Scientist: The site on this target has just one aromatic side chain, a tyrosine with polar and charged neighbours. The target is UPF0235 protein ENO80_14580, a bacterial protein, and the binder is a nanobody. Here are the two sequences we start from.

Target: MSQWYLKVRLTPRAGRNEVESWDGETLRVRVTAPPAEGQANKACRELLSKALDIPKSAIVLVQGAHSRDKVFRIEQGEPDIVGRFRRQ
Starting binder: QVQLVESGGGLVQAGGSLRLSCAASRSIFSAFNVGWYRQAPGKQRELVADISVFGSINYADSVKGRFTIARDNAKNTAYLQMNSLKPEDTAVYYCNAREDYPGGYDLWGQGTQVTVSS

Predicted structure:
């Protein structure tokens, strides 16, 4: 079990919290939280934890704290689990 | 552990060109911001150029227009094309790969010497 990296495009102030889609490179995530004061980032991490069944402590925002384009370092699981969100 | 190895340094006449390469040992290179730094004798290490994981690029004023940074994530390699070299560009050049997170990875290569003669 090694660490892996997940690119995320985050949409704040959305109508609902959801992991929207995976295009093979970037996971699109929507959260209701506003972008201010790290609220959207926190909501995104919580949603990823739930959607991927990975503890929040294993999900670290390592790039893009102030951008909608983000990279999370994931410290458990395997990267292929995001394939279930592939666009149909 | 990711290791960074610089290459492409050497001795060159003023006005000449060199291309530096920074090769990473692991495929996760694409998740890092990459920078080139340099340190001349008796001076502090200074940023030359960086390129973010999303492609945003910055240059030091002293090299703008003469140097070009690029990354090739498929090859786990970053480049610094150095044109119109001047004696003041003489330094050890270091590759850096980092996460934008306190306590995150901050990796340095061993450095490659660039010497520009007049």
């Amino acid at each position: 079990m090694s660490q892996w990296y997940l690119k995320v495009r985050l949409t704040p102030r959305a109508g609902r919290n959801e992991v929207e889609s995976w295009d093979g490179e970037t996971l699109r995530v929507r959260v209701t939280a506003p972008p201010a004061e790290g609220q959207a980032n926190k909501a995104c991490r919580e949603l990823l934890s739930k959607a991927l069944d990975i503890p929040k402590s294993a999900i670290v925002l390592v790039q893009g704290a102030h951008s909608r384009d983000k990279v999370f370092r994931i410290e458990q699981g395997e990267p292929d689990i995001v394939g279930r969100f592939r666009r149909q | 552990q990711v290791q960074l190895v610089e290459s492409g340094g050497g001795l060159v006449q003023a006005g000449g060109s060199l291309r530096l390469s920074c090769a990473a040992s692991r495929s996760i290179f694409s998740a890092f911001n990459v920078g080139w730094y340099r340190q001349a004798p008796g001076k502090q290490r200074e940023l030359v150029a960086d390129i973010s994981v999303f492609g945003s690029i910055n240059y030091a004023d002293s090299v703008k227009g003469r140097f070009t940074i690029a990354r090739d994530n498929a090859k786990n390699t970053a480049y610094l094309q150095m044109n119109s070299l001047k004696p003041e560009d003489t330094a050890v050049y270091y590759c850096n790969a980092r996460e934008d997170y306190p306590g995150g990875y901050d990796l340095w290569g061993q450095g490659t010497q660039v010497t520009v003669s007049s």

What does the binder do around that tyrosine?

Colleague: It is the target's Tyr5, and three binder loops surround it and the strand residues nearby. From CDR1, Ile28 and Ala31 pack on Tyr5, and Asn33 hydrogen-bonds to the target's Gln63. From CDR2, Val53 and Phe54 cover Val71 and its neighbours. CDR3 runs along Val62 and Gln63, with Glu99 reaching both Tyr5 and Arg73. Numbers simply count along each chain as shown, not by an antibody scheme. Nothing here was measured at the bench: the structures and the effects on binding are all computed.

Scientist: Start with Tyr105, in the binder's CDR3. It hydrogen-bonds to the target's Gln3 and packs against it. The mutation is Y105I. Would it hurt the binder's grip on the target?

Colleague: Yes, it is predicted to weaken binding. Ile105 makes only slight contact with Gln3, Tyr5 and Arg73, although the binder's Phe54 gains some packing on Gln63. The likely reason is that isoleucine has no hydroxyl and cannot replace the hydrogen bond. The working design stays as it was.

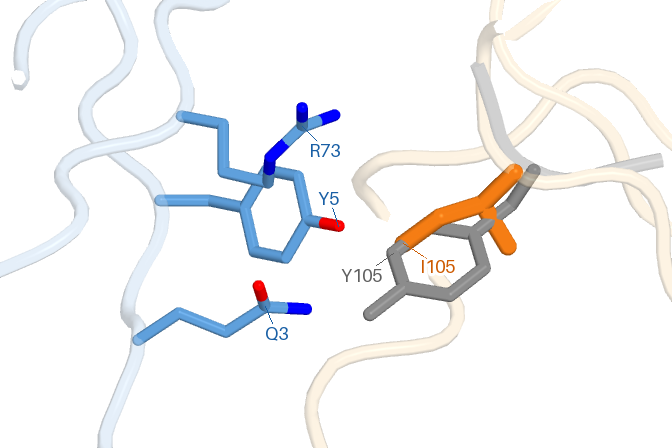
Close-up of Y105I, with the old side chain in gray, the new one in orange and the target's Gln3, Tyr5 and Arg73 in blue. Dashes in these pictures mark polar contacts in a single prediction; the text goes by what most predictions agree on, which may be fewer bonds.

Scientist: Next is Glu99, also in CDR3. It hydrogen-bonds to the target's Tyr5, packs on Val62 and forms a salt bridge with Arg73. What's the likely effect of E99Q?

Colleague: A large loss in binding, by the prediction. The model can't place this mutant on the target with any confidence, so there are no new contacts to read. Glutamine is close in size but uncharged, so losing the charge pairing with Arg73 is a plausible cause in this design. The mutation is not kept.

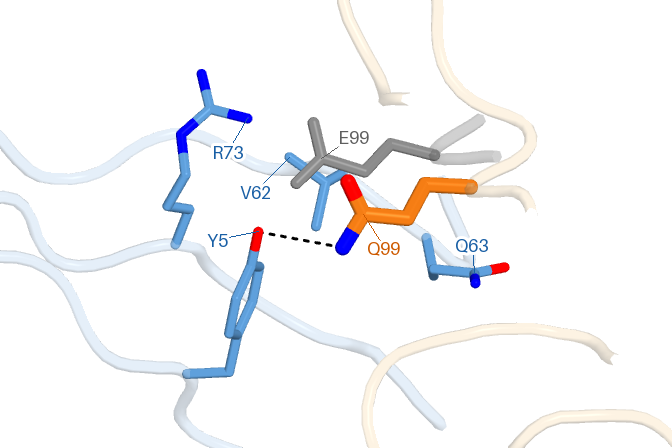
Close-up of E99Q, showing the old and new side chains with the target's Tyr5, Val62, Gln63 and Arg73.

Scientist: Back to Tyr105, with its hydrogen bond to Gln3. Y105F keeps the ring and drops only the hydroxyl. Does it make this a weaker binder of the target?

Colleague: Yes, weaker, according to the prediction. Phe105 still packs on Gln3 and even reaches Arg73, but the hydrogen bond is gone. That suggests the ring alone is not enough here and the hydroxyl contributes. We continue from the unchanged working design.

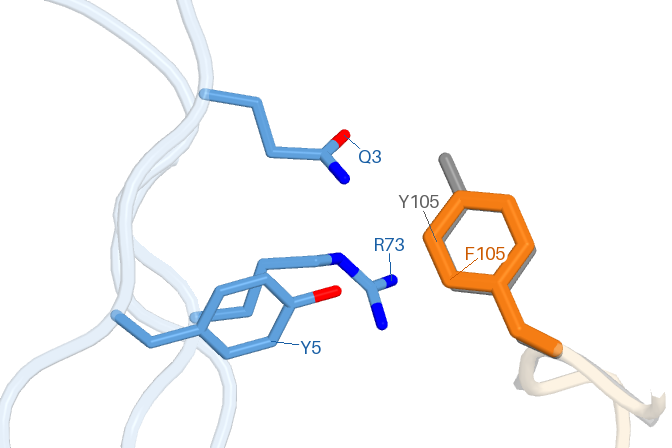
Close-up of Y105F, with the target's Gln3, Tyr5 and Arg73 drawn around the old and new side chains.

Scientist: Now Gly103, further along CDR3 than Glu99. It has no steady contact with the target, and G103H would put a much larger side chain there. Tell me plainly whether it helps or harms the binder's binding.

Colleague: Neither, really: predicted binding is about the same. His103 finds no steady contact with the target either, which fits a side chain that sits clear of the interface. With nothing gained, the mutation isn't carried forward.

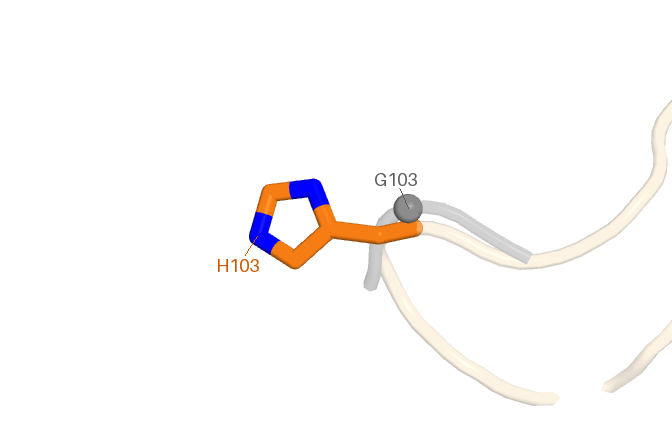
Close-up of G103H, showing the old and new side chains, with no target residue close enough to be drawn.

Scientist: Over to CDR1, where Asn33 hydrogen-bonds to the target's Gln63. N33G removes that side chain altogether. Can I order it without worrying about losing binding?

Colleague: No, binding is predicted to drop. Gly33 has only a faint contact with Gln63, and the binder's Asp100 also loses its backbone hydrogen bond to that residue. Glycine has no side chain to offer Gln63 a hydrogen bond, which probably accounts for part of the loss. Asn33 stays.

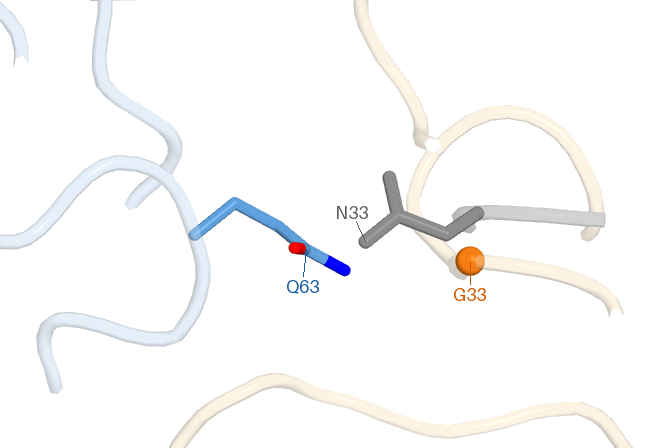
Close-up of N33G, with the old side chain in gray and the target's Gln63 in blue.

Scientist: What about a bigger aromatic at Tyr105, the residue bonded to Gln3? The mutation is Y105W. How would you characterise its impact on the bound state?

Colleague: The bound state is predicted to be strongly destabilised. No trustworthy placement comes out for this mutant, so its contacts can't explain the result. Tryptophan is bulkier than tyrosine and may simply not fit in the same space. The working design still has Tyr105.

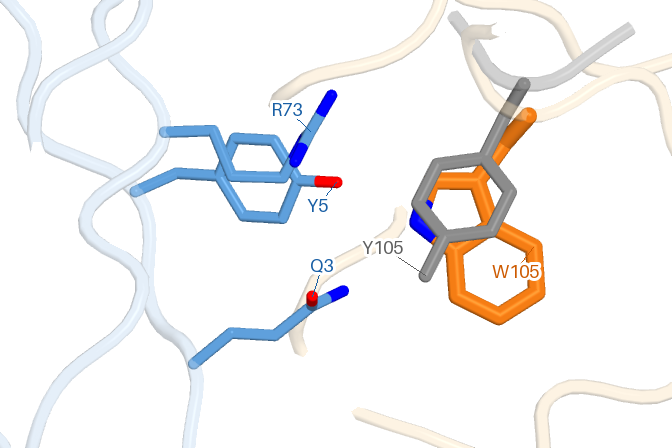
Close-up of Y105W, showing the two side chains and the target's Gln3, Tyr5 and Arg73.

Scientist: Phe54, in CDR2, packs on the target's Asp69, Lys70 and Val71. F54Y adds one hydroxyl to that ring. Would it hurt the binder's grip on the target?

Colleague: Yes, and badly, if the prediction holds. The model loses confidence in how the mutant docks, so there is no reliable new contact to describe. One possible reason is that the added polar group is unwelcome where the ring packs, but the contacts can't confirm it. Phe54 is retained.

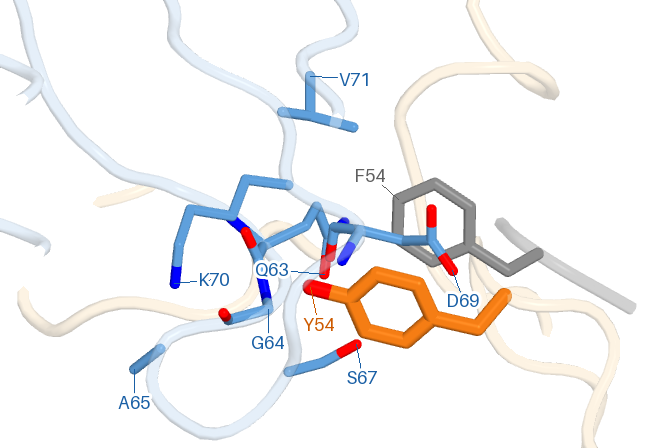
Close-up of F54Y, the mutant laid onto the earlier design's pose, with the target's Gln63, Gly64, Ala65, Ser67, Asp69, Lys70 and Val71.

Scientist: Return to Glu99, with its links to Tyr5, Val62 and Arg73. E99I swaps the charge for a greasy branched side chain. What's the likely effect?

Colleague: Likely a severe loss in binding. As with glutamine here, the computed complex has no dependable pose. Isoleucine can form neither the salt bridge with Arg73 nor the side-chain hydrogen bond to Tyr5, a reasonable explanation for the drop. The mutation is set aside.

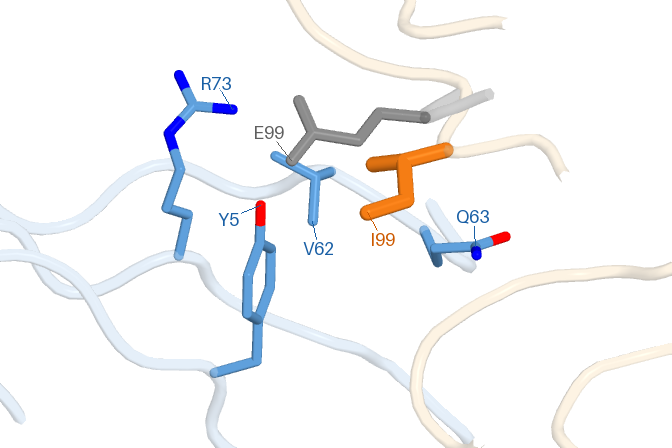
Close-up of E99I, with the old and new side chains near the target's Tyr5, Val62, Gln63 and Arg73.

Scientist: Val53, in CDR2, packs on the target's Gln63 and Val71. The mutation V53D puts a negative charge there. Does it make this a weaker binder?

Colleague: Yes, much weaker in the prediction, and again without a confident placement on the target. A charged side chain is a poor replacement for one that packs on Val71, so that mismatch is the likely trouble. Val53 remains in the working design.

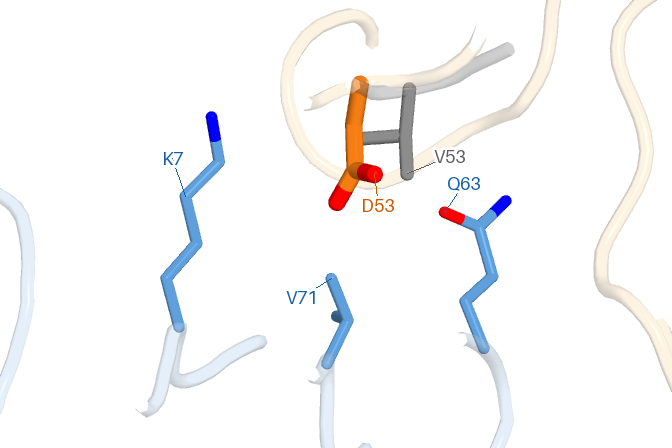
Close-up of V53D, showing the old and new side chains with the target's Lys7, Gln63 and Val71.

Scientist: Asn33 again, the CDR1 residue bonded to Gln63. N33V fills the position with something nonpolar. Tell me plainly whether it helps or harms binding.

Colleague: It harms, as a prediction. Val33 only grazes Gln63. Elsewhere, the binder's Ile28 lets go of Tyr5 and Asp100 loses its backbone hydrogen bond to Gln63. Valine's side chain can't hydrogen-bond, so filling the space doesn't appear to make up for the lost polar contact. We keep Asn33.

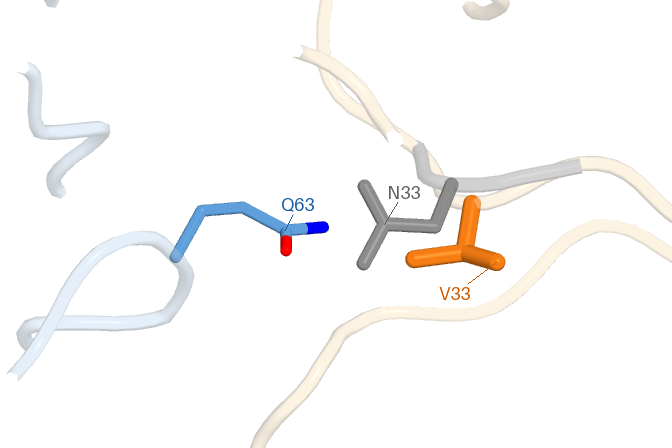
Close-up of N33V, with the old side chain in gray, the new one in orange and the target's Gln63 in blue.

Scientist: Arg98 opens the CDR3 contacts, and only its backbone touches the target, through a hydrogen bond to Gln63. Can I order R98Y without worrying about losing binding?

Colleague: No, binding is expected to drop. Yet Tyr98 keeps the same backbone hydrogen bond to Gln63, and no other contact change stands out. The contacts don't explain this loss, so I'd leave the cause open. Arg98 stays in place.

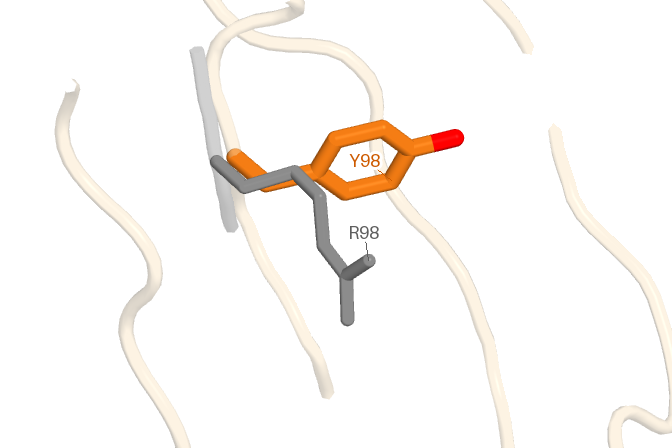
Close-up of R98Y, showing the old and new side chains, with no target residue close enough to be drawn.

Scientist: Tyr101, in the middle of CDR3, packs on the target's Val60 and Val62. Y101E trades that aromatic for an acid. How would you characterise the impact on the bound state?

Colleague: The bound state is predicted to be stabilised, a plain improvement. Glu101's side chain hydrogen-bonds to the backbone of the target's Gly64 and Ala65, while its own backbone bonds to that of Val62. It also packs on Leu61, Val62, Gln63 and Ala65. Tyr105 gains packing on Arg73, though Asp100 loses its packing on Gln63. The likely benefit is a polar side chain that can bond to exposed target backbone, which the tyrosine was not doing. This mutant becomes the working design.

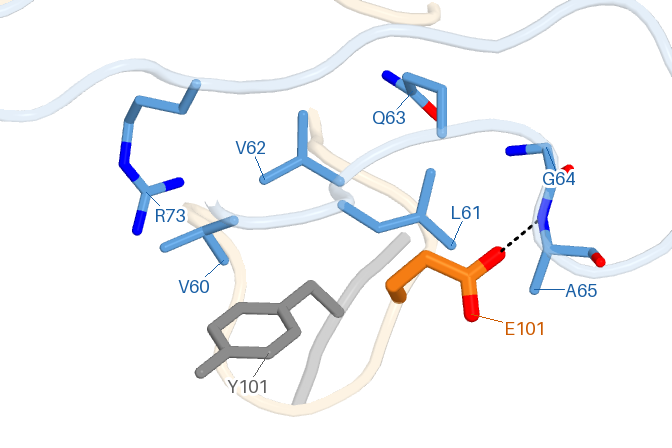
Close-up of Y101E, with the target's Val60, Leu61, Val62, Gln63, Gly64, Ala65 and Arg73 around the old and new side chains.

Scientist: With Glu101 in place, let's revisit Gly103, which still has no steady contact of its own. Would G103H hurt the binder's grip on the target now?

Colleague: Yes, it is predicted to weaken binding this time. His103 still makes no steady contact, but its neighbour Glu101 loses its packing on Leu61 and Gln63 and its backbone bond to Val62, gaining only some packing on Val60. The bulkier side chain may be disturbing the loop, at a cost to contacts that the earlier design didn't have. Glycine stays at 103.

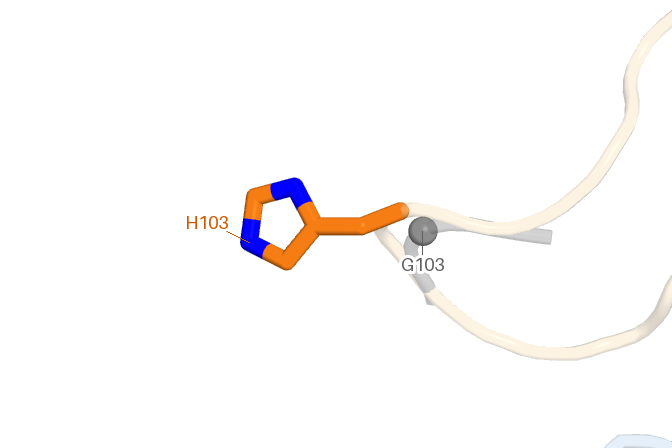
Close-up of G103H in the design carrying Glu101, with no target residue close enough to be drawn.

Scientist: Arg98 still meets Gln63 through its backbone alone. What's the likely effect of R98T?

Colleague: Likely no real change. Thr98 keeps the backbone hydrogen bond to Gln63. Asp100 gains packing on Gln63 and Tyr105 on Gln3, while Glu101 loses its packing on Gln63. The preserved backbone bond probably helps keep binding level, though tyrosine kept it too and still came out worse. The working design keeps Arg98.

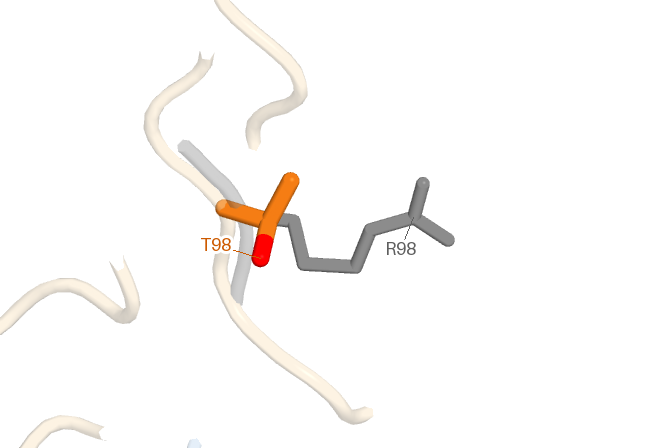
Close-up of R98T, showing the old and new side chains, with no target residue close enough to be drawn.

Scientist: Glu99 still has its hydrogen bond to Tyr5, its packing on Val62 and its salt bridge with Arg73. Does E99I make the current design a weaker binder?

Colleague: Yes, far weaker by prediction. The binder shifts on the target, and Ile99 now packs on Tyr5. Ser30 packs on the target's Glu25 and Val53 moves onto Lys7, but the backbone bonds from Ala31 and Arg98 to Gln63 are lost, as is Val53's packing there. A purely greasy side chain seems a poor substitute for one that makes polar contacts. The mutation is dropped.

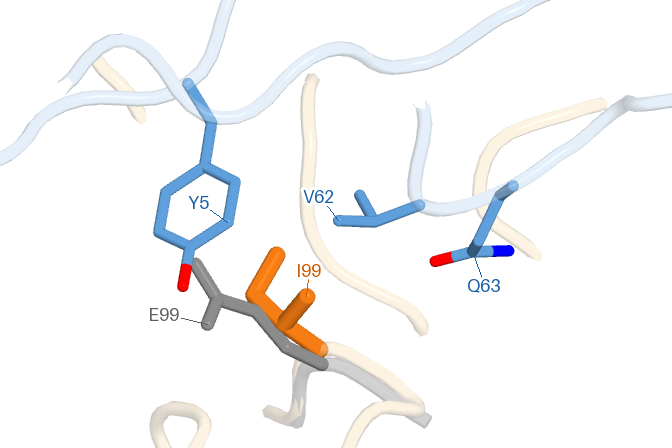
Close-up of E99I, the old binder laid onto the new pose, with the target's Tyr5, Val62 and Gln63.

Scientist: Then Val53, which in this design also packs on Gln63 and Val71. Tell me plainly whether V53D helps or harms binding here.

Colleague: It harms, and the predicted loss is large. Once more the model offers no pose worth trusting. The same inference holds: a negative charge is ill suited to packing on Val71, and Glu101 doesn't rescue it. Val53 is kept.

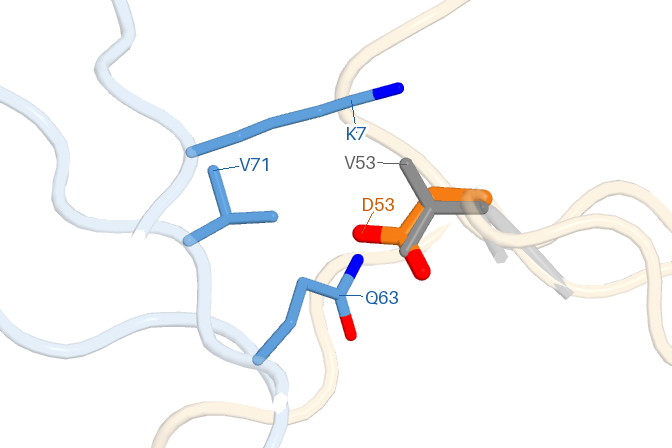
Close-up of V53D, the mutant laid onto the earlier design's pose, with the target's Lys7, Gln63 and Val71.

Scientist: Tyr105 now hydrogen-bonds to Gln3 and packs on Arg73. Y105E would set an acid near that arginine. Can I order it without worrying about losing binding?

Colleague: No, the prediction is a steep drop. Glu105 makes no steady contact with the target, not even with Arg73. Losing the aromatic ring that packed there is the likely cost, and opposite charge alone doesn't appear to replace it. Tyr105 remains.

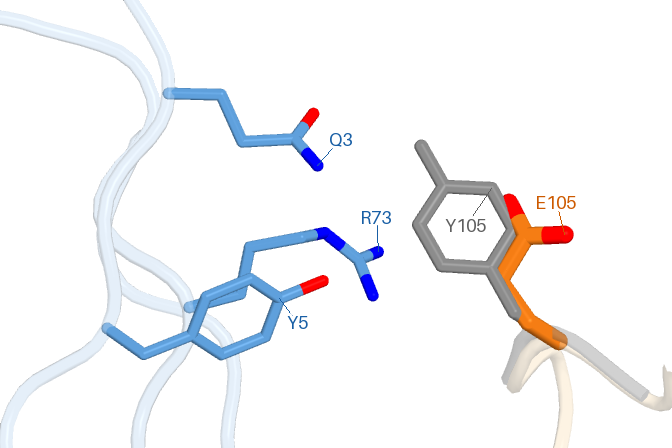
Close-up of Y105E, with the old and new side chains and the target's Gln3, Tyr5 and Arg73.

Scientist: One more look at Glu99, still bound to Tyr5 and Arg73 and packed on Val62. How would you characterise the impact of E99Q on the bound state, now that Glu101 is present?

Colleague: The bound state is predicted to be stabilised, a plain gain. Gln99 keeps only the packing on Val62, giving up the hydrogen bond to Tyr5 and the salt bridge. In exchange, Asp100's side chain hydrogen-bonds to Gln63 and packs on it, and Gly103's backbone bonds to Arg73. Ala31 and Arg98 lose their backbone bonds to Gln63, and Val53 its packing there. Perhaps the new contacts outweigh the lost ones, but the contacts don't settle why the same mutation fared so badly before Y101E. This mutant is the new working design.

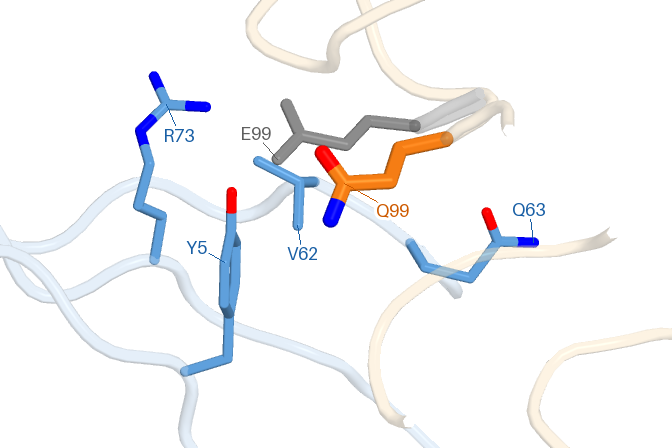
Close-up of E99Q in the design carrying Glu101, with the target's Tyr5, Val62, Gln63 and Arg73.

Scientist: So which design is the best overall, and how far has it come?

Colleague: It is this last one, carrying Y101E and E99Q together, and it is predicted to bind far better than the starting design.

Final binder: QVQLVESGGGLVQAGGSLRLSCAASRSIFSAFNVGWYRQAPGKQRELVADISVFGSINYADSVKGRFTIARDNAKNTAYLQMNSLKPEDTAVYYCNARQDEPGGYDLWGQGTQVTVSS

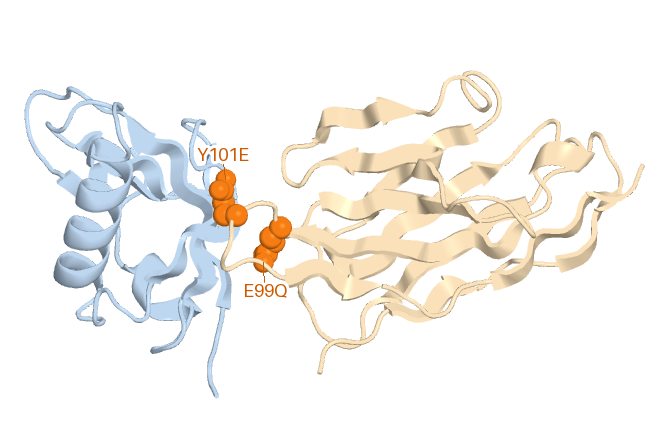
The whole final complex, with the target in pale blue, the binder in pale orange and the side chains that differ from the start as orange spheres.

Scientist: What does this target want from a binder?

Colleague: The predictions favor a CDR3 that follows Val62 and Gln63 and makes polar contacts there. At 101, glutamate is preferred to tyrosine, apparently because its side chain can bond to the backbone of Gly64 and Ala65. Asp100 also bonds to Val62 and Gln63 in the final model, but no mutation tested it.

Position 99 depends on its surroundings. Glutamate is favored beside Tyr101 and glutamine beside Glu101, while isoleucine is predicted to do badly with either. So keep it polar, and retest it whenever 101 changes.

At 105, keep tyrosine. Isoleucine, phenylalanine and tryptophan all lost ground in the starting design, and glutamate did in the later one. Ring and hydroxyl both seem to matter, although in the final model the clear contact is packing on Arg73, not the bond to Gln3.

In CDR1, Asn33 suits Gln63 because it can hydrogen-bond, which glycine and valine side chains cannot. Ala31 and Phe32 pack on Tyr5 in the final model, but neither was varied. In CDR2, keep Val53 and Phe54 nonpolar against Val71 and its neighbours: avoid aspartate at 53 and, more tentatively, the extra hydroxyl of tyrosine at 54.

Finally, don't treat residues without side-chain contacts as free choices. At 98, threonine is tolerated with Glu101 present, while tyrosine is disfavored in the starting design. At 103, histidine makes little difference at first but costs binding once Glu101 is there, so glycine is the safer choice.